# Fitting a nanobody to a PTS sugar transporter subunit

How can a binder cover greasy side chains that lie among charged ones, without leaving a charge unpartnered? That is the problem posed by PTS sugar transporter subunit IIA from an Omnitrophica bacterium, where leucines and alanines share a surface with arginines and lysines. All structures and binding effects here are computed, and none has been tested experimentally.

Target sequence, possibly a single domain: MGSKPIARSRIIFKMRLSEYIFENQIIVGLKSKKKKEVLAELLSLLIRLKKISPRSKQKIISALLARERLGSTALGQGIAIPHTRLEIIKKPLIVVGISKQGIDFDSLDGEPVFVIFLILSPKNLEGVHLKILAGISKILRDKYFLNRLKEASKPKQVKELIKAQEKSLGR

Starting nanobody: QVQLQESGGGLVQAGGSLRLSCAASGSISSLSGMGWYRQAPGKQREFVAISIGFLTEYAGSVKGRFTISRDNAKNTVYLQMNSLEPEDTAVYYCNVLDGDDEYWGQGTQVTVSA

Predicted starting complex, target first:
Amino acid sequence: MGSKPIARSRIIFKMRLSEYIFENQIIVGLKSKKKKEVLAELLSLLIRLKKISPRSKQKIISALLARERLGSTALGQGIAIPHTRLEIIKKPLIVVGISKQGIDFDSLDGEPVFVIFLILSPKNLEGVHLKILAGISKILRDKYFLNRLKEASKPKQVKELIKAQEKSLGR
Amino acid sequence: QVQLQESGGGLVQAGGSLRLSCAASGSISSLSGMGWYRQAPGKQREFVAISIGFLTEYAGSVKGRFTISRDNAKNTVYLQMNSLEPEDTAVYYCNVLDGDDEYWGQGTQVTVSA
Repeated sequence: MGSKPIARSRIIFKMRLSEYIFENQIIVGLKSKKKKEVLAELLSLLIRLKKISPRSKQKIISALLARERLGSTALGQGIAIPHTRLEIIKKPLIVVGISKQGIDFDSLDGEPVFVIFLILSPKNLEGVHLKILAGISKILRDKYFLNRLKEASKPKQVKELIKAQEKSLGR
Repeated sequence: QVQLQESGGGLVQAGGSLRLSCAASGSISSLSGMGWYRQAPGKQREFVAISIGFLTEYAGSVKGRFTISRDNAKNTVYLQMNSLEPEDTAVYYCNVLDGDDEYWGQGTQVTVSA
């Protein structure tokens, strides 16, 4: 296995974002207007769902901000994908947030953020973590889909839009 | 089908610098991942850096010394490697990650002498 040949085996099993994105981990109507505040708001949902301990909140915020200092995860076009890997996270966790008012998230295009995907991953699942990031980036390629997400009024709508977009790309 | 052409490897003394390039043929979205892995003799291939849109991710062992950049108009990703150490010696592979699809280059050798 010293070098990879040009011929390759494709993995038949596909990573599905819907396995990580649950209706109860979606917030429509984020209240925060700034980066640290919105990260805390998103983590508070995971605390209410008992997915993370309240004692871990500040450690997780610090790790997310440390990653942000290496370069903003606000991709432009109103999207941010704050993420980090932590030993205290045992399975990948995704929280989707929709802001109606916009969030100052240090976007490279200088515009507010309206759609946030928060991703927390275990330290030992780097490959899965990268595939989640790439999968989210792929579905966000479609501006029509993005506009539908920004306009969604309920978590169920967001969940169904993501499932439909993922299905259309898999065909 | 995406084909990847790597260049820029070579021999360099410790403390030196190299810049790797990888040009992709075919259609690649600016939101696809383009990046680098490396494999040292007798070791498993390990992640080095990736660019996904504006996002950049680095392995801890290269953070602060390596910088990934991308020219979407040319479908090309670059890896600037500074402050090279003998432990950076490896074959460096270009990688494209487009959802479930993954493509690899043939690799370019980087050798860092003491």

Numbering is sequential along each chain, not by an antibody scheme. Every mutation is in the binder, and each variant is built on and compared with the working design, the best so far.

## CDR2 and the surrounding loops

Is there any binding penalty from isoleucine 52 to valine?

Prediction: Yes, a penalty. Both side chains rest on the target's Leu133 and Ala134, but the pose shifts. Valine is a carbon shorter and probably fills this nonpolar spot less well.

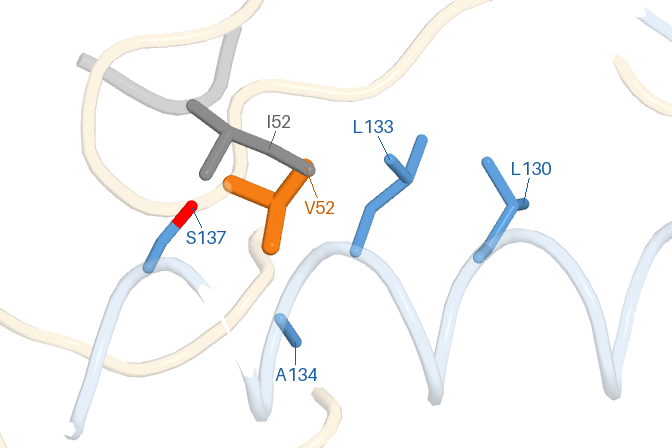
Isoleucine 52 to valine near target Leu130, Leu133 and Ala134, with the old side chain gray, the new one orange and target residues blue. In every panel, a dashed line is a polar contact in that particular model; some don't hold up in repeat predictions, and the text doesn't count them.

With leucine 31 to isoleucine and isoleucine 50 to aspartate, does the variant bind less or more avidly?

Prediction: Less avidly. Position 31 lets go of the target's Ser137 and Arg141. Asp50 gains a salt bridge to target Arg85 but puts a charge against the greasy Leu130. The pose shifts, and either mutation could be responsible.

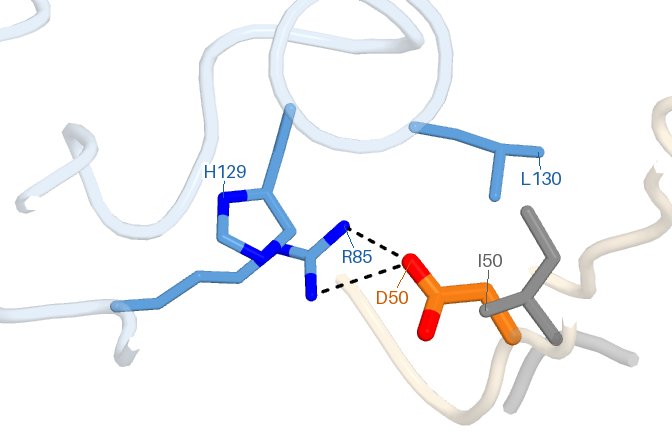
Isoleucine 50 to aspartate near target Arg85, His129 and Leu130, with the old binder overlaid on the new pose.

Does binding benefit from isoleucine 52 to phenylalanine, leucine 55 to glutamine and glycine 99 to leucine?

Prediction: No, together they are a severe liability. The complex cannot be modelled reliably, so no new contacts can be read. A ring might crowd the target's Leu133 and Ala134, and a polar amide might suit its Leu75 poorly, but neither idea is tested alone.

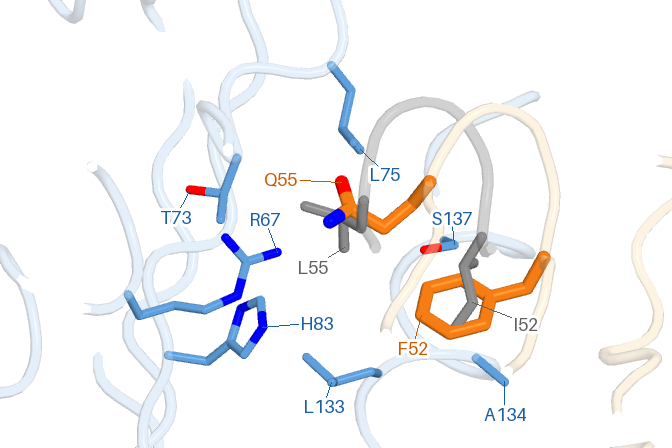
Leucine 55 to glutamine and isoleucine 52 to phenylalanine, with target Thr73, Leu75, His83, Leu133 and Ala134.

True or false: leucine 55 to methionine, glycine 99 to glutamate and tyrosine 103 to isoleucine leave binding about equal?

Prediction: True. Met55 keeps leucine's contacts with the target's Thr73, Leu75 and His83 and also reaches Ile81. Glu99 forms a backbone hydrogen bond to target Lys138, while position 103 has no lasting contact either way. The starting nanobody remains the working design.

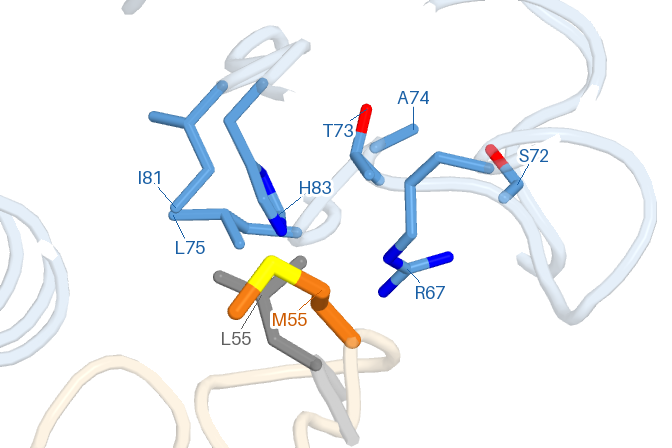
Leucine 55 to methionine beside target Thr73, Leu75, Ile81 and His83.

## CDR1, CDR2 and the target's flanking loops

Are serine 29 to phenylalanine and leucine 31 to proline harmful or helpful to the complex?

Prediction: Helpful, and both are carried forward. Phe29 gives up serine's hydrogen bond to the target's Arg141 and finds no steady partner. In a shifted pose, however, the backbone of Pro31 and neighboring Ser30 both hydrogen-bond to that arginine, and binder Ile52 reaches target Leu130. Proline may stiffen the loop usefully, though the credit belongs to the pair.

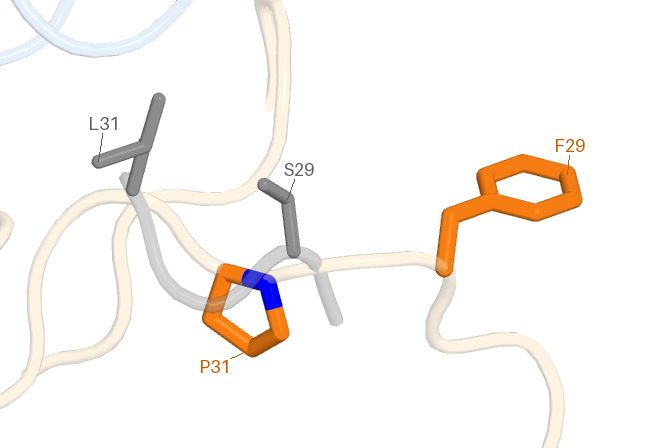
Leucine 31 to proline and serine 29 to phenylalanine, with the old binder overlaid on the new pose and no target residue close enough to draw.

Does leucine 55 to methionine, on its own, carry a binding penalty?

Prediction: None, and no bonus either, so leucine stays. Methionine still lies against the target's Thr73 and Leu75 and trades His83 for Ile81. One pliable nonpolar chain apparently serves as well as another.

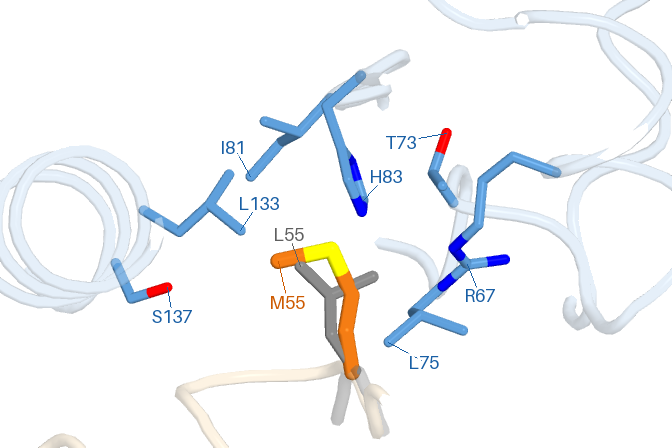
Leucine 55 to methionine among target Thr73, Leu75, Ile81 and His83.

Do threonine 56 to isoleucine and aspartate 100 to tyrosine make binding less or more avid?

Prediction: Equally avid, and neither is kept. Position 56 hydrogen-bonds to the target's Arg67 through its backbone, which isoleucine also supplies. Asp100's backbone bond to target Phe13 and salt bridge to Arg171 give way to tyrosine's packing on Arg16 and Glu166, with a hydrogen bond to the latter. Gains and losses may cancel.

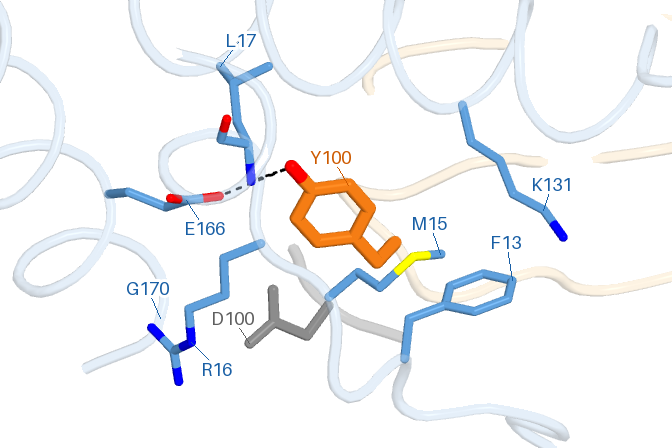
Aspartate 100 to tyrosine near target Phe13, Arg16 and Glu166.

Is there any binding benefit from leucine 55 to phenylalanine?

Prediction: None; it is a liability. The ring keeps the target's Thr73, Leu75 and His83 and adds Ile81, so the contacts alone do not explain the loss. A rigid ring may fit less comfortably than leucine or methionine.

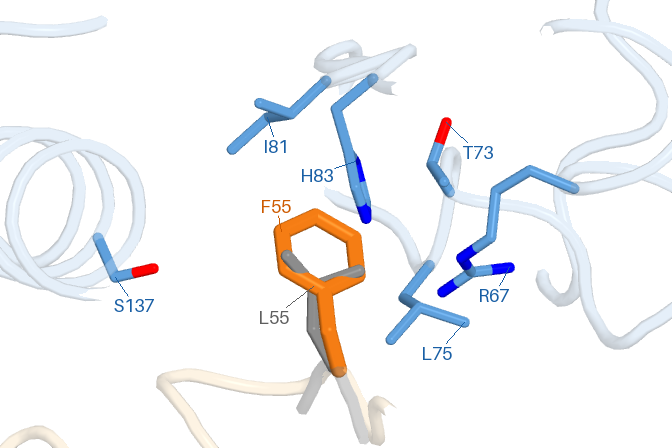
Leucine 55 to phenylalanine beside target Thr73, Leu75, Ile81 and His83.

## CDR3 and the helix around the target's Ala134

True or false: aspartate 100 to leucine leaves binding about equal?

Prediction: False; the variant binds better and becomes the working design. Leucine gives up aspartate's polar links and nestles among the target's Met15, Arg16, Leu17, Lys131, Gly135 and Arg171. Binder Leu97 also settles onto target Leu130 and Ala134, and binder Ser32 hydrogen-bonds to the Ala134 backbone. Lysine and arginine have long hydrocarbon stems, so this charged-looking site plausibly acts as a greasy pocket.

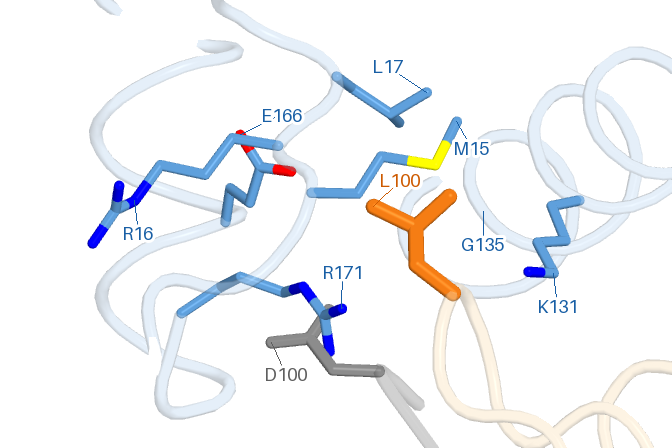
Aspartate 100 to leucine amid target Met15, Arg16, Leu17, Lys131, Gly135 and Arg171, with the old binder overlaid on the new pose.

Do serine 32 to isoleucine and glycine 99 to methionine harm or help the complex?

Prediction: They harm it. Ile32 touches the target's Ala134, Ser137, Lys138 and Arg141 but lacks serine's hydrogen-bonding hydroxyl. Met99 reaches target Lys138 and Leu169, while binder Leu100 slips off Leu17 and Gly135. Added bulk at either position may unseat CDR3.

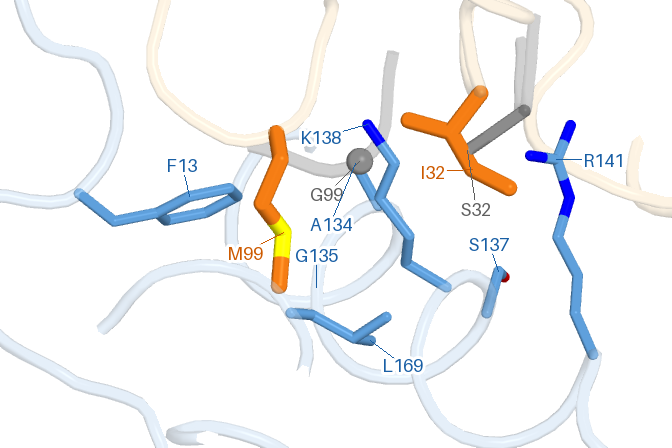
Serine 32 to isoleucine and glycine 99 to methionine near target Ala134, Lys138, Arg141 and Leu169.

Is there a binding penalty for aspartate 101 to asparagine?

Prediction: Yes. The neutral amide loses the salt bridge to the target's Arg171 and only grazes Ile11. Binder Leu100 also loses target Leu17, Gly135 and Arg171, suggesting that the charge pair helps hold the leucine in its pocket.

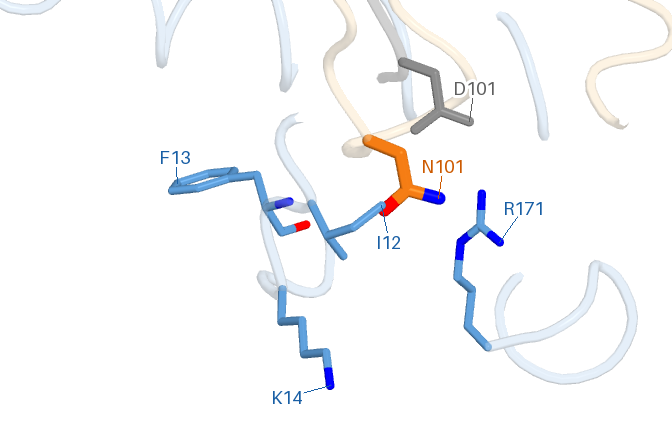
Aspartate 101 to asparagine near target Ile12, Phe13, Lys14 and Arg171.

With phenylalanine 54 to tryptophan, leucine 97 to isoleucine and leucine 100 to valine, is binding less or more avid?

Prediction: Less avid. Trp54 adds the target's Ile81 to its Leu75 contact. Ile97, however, keeps Ala134 while losing Leu130 and Lys131, and Val100 merely brushes Met15. Side chains that branch near the backbone may lack leucine's reach, although no mutation is isolated here.

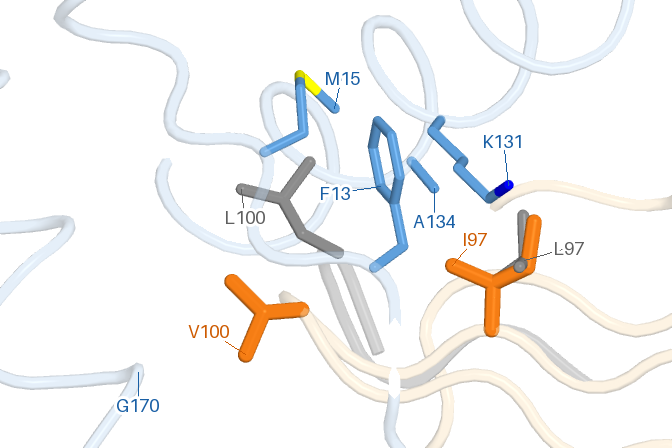
Leucine 100 to valine and leucine 97 to isoleucine near target Met15, Lys131 and Ala134, with the old binder overlaid on the new pose.

Does glycine 99 to histidine bring any binding benefit?

Prediction: No, it is a liability. Where glycine only skims the target, histidine presses on Gly135, Glu166, Leu169 and Arg171 and hydrogen-bonds to Glu166. Binder Leu100 loses target Gly135, so the ring may compete with its neighbor for space.

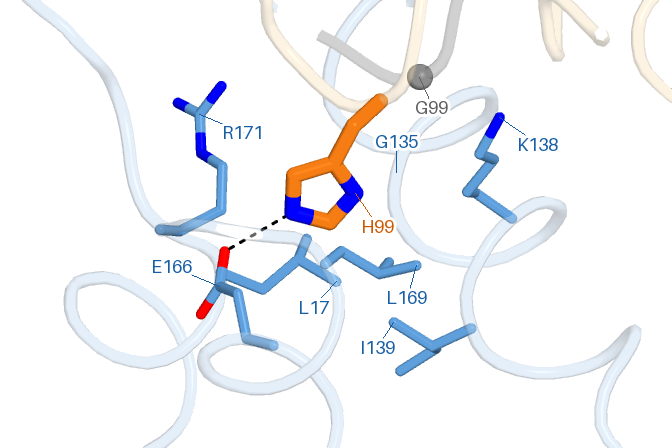
Glycine 99 to histidine among target Gly135, Glu166, Leu169 and Arg171.

True or false: binding stays about equal after serine 32 to lysine and aspartate 98 to arginine?

Prediction: False; the variant binds far worse, and no trustworthy pose emerges. The mutations remove the serine bonded to the target's Ala134 backbone and the aspartate paired with its Lys138. Both add positive charge near target Lys138 and Arg141, making repulsion a likely cause.

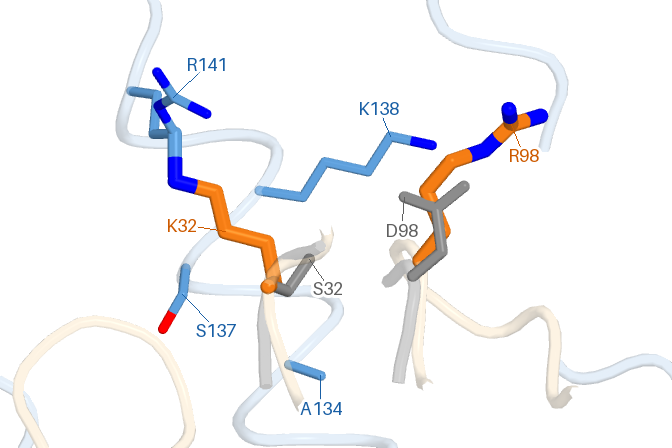
Serine 32 to lysine and aspartate 98 to arginine facing target Ala134, Ser137, Lys138 and Arg141.

## Around the target's Arg141 and Leu130

Is serine 30 to isoleucine harmful or helpful to the complex?

Prediction: Neither, and it is not adopted. Packing against the target's Arg141 replaces the side-chain hydrogen bond, while the backbone bond survives. The backbone seems to matter more here.

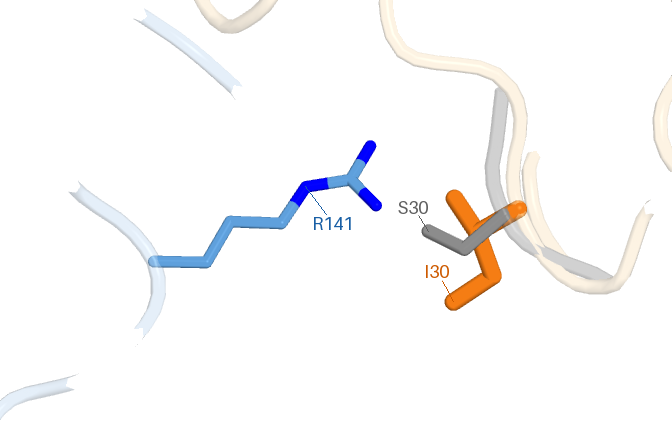
Serine 30 to isoleucine beside target Arg141.

Is there any binding penalty from serine 30 to asparagine, phenylalanine 54 to glycine and threonine 56 to lysine?

Prediction: None; they are a bonus, and all three enter the working design. Asn30 keeps only the backbone bond to the target's Arg141, Gly54 nearly abandons Leu75, and position 56 stays in faint contact with Arg67. Binder Glu57 regains target Leu130, but the contacts do not clearly explain the gain.

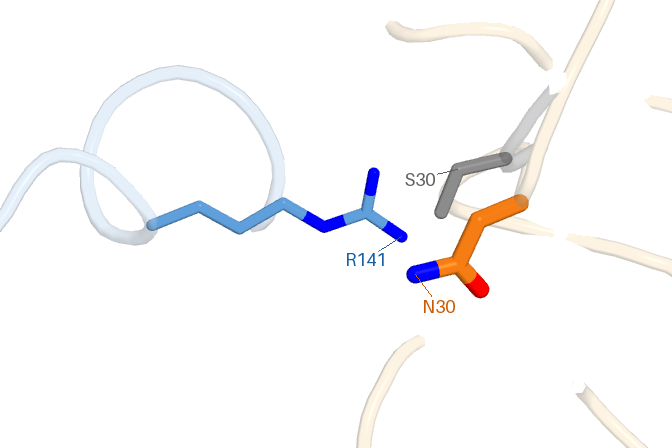
Serine 30 to asparagine beside target Arg141.

After asparagine 30 to serine and leucine 100 to aspartate, does the variant bind less or more avidly?

Prediction: Less avidly. Ser30 recovers its side-chain bond to the target's Arg141, and Asp100 pairs with Arg16 and the Phe13 backbone. Yet the pocket is largely vacated, the pose shifts, and binder Ser32 and Leu97 lose target Ala134. The earlier single mutation at 100 makes the loss of leucine the likelier cause.

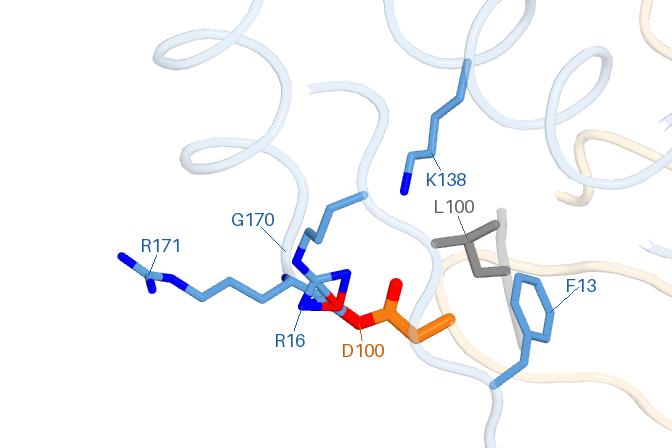
Leucine 100 to aspartate near target Phe13, Arg16 and Arg171, with the old binder overlaid on the new pose.

Does binding benefit from isoleucine 50 to phenylalanine?

Prediction: No, it suffers. Both side chains lie against the target's Leu130, but binder Glu57 loses its contact with that leucine. The larger ring may crowd a shared surface.

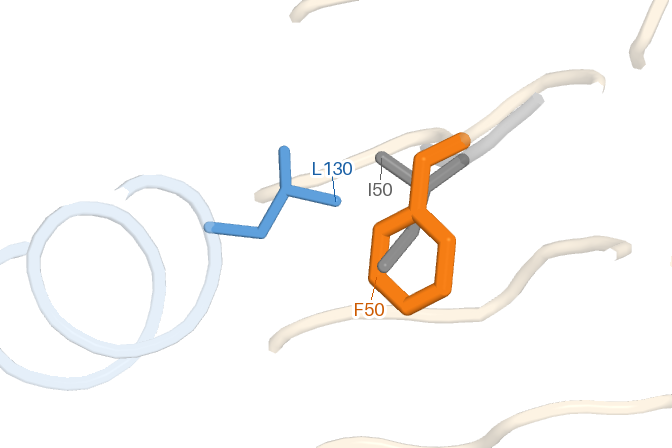
Isoleucine 50 to phenylalanine against target Leu130.

## What this target wants from a binder

The best design carries Phe29, Asn30, Pro31, Gly54, Lys56 and Leu100. It is predicted to bind far better than the starting nanobody, with a confidently modelled interface.

Final sequence: QVQLQESGGGLVQAGGSLRLSCAASGSIFNPSGMGWYRQAPGKQREFVAISIGGLKEYAGSVKGRFTISRDNAKNTVYLQMNSLEPEDTAVYYCNVLDGLDEYWGQGTQVTVSA

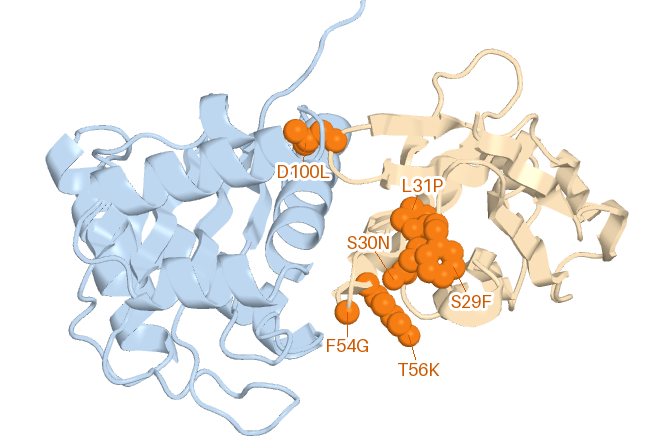
The final complex, with the target pale blue, the binder pale orange and side chains that differ from the start as orange spheres.

The predictions favor a nonpolar core over the target's Leu130, Leu133 and Ala134, supplied by binder Phe47, Ile50, Ile52 and Leu97. They favor leucine at 100, in the pocket by target Met15 and Leu17, and leucine or methionine at 55, against target Thr73 and Leu75.

Around this core, the favored designs meet positive charge with acids: binder Glu57 with target Arg67, Asp98 with Lys138, Asp101 with Arg171 and Glu102 with Lys131. Only Asp101 is tested alone. In CDR1, the backbone at 30 and 31 holds target Arg141, and a small serine at 32 bonds to the Ala134 backbone.

The predictions argue against rings at 50, 55 and 99, valine at 52, aspartate at 100 and removing the charge at 101. They also disfavor positive charges placed together at 32 and 98. Throughout, a side chain that touches more of the target is not necessarily predicted to bind better, especially when it dislodges a neighbor.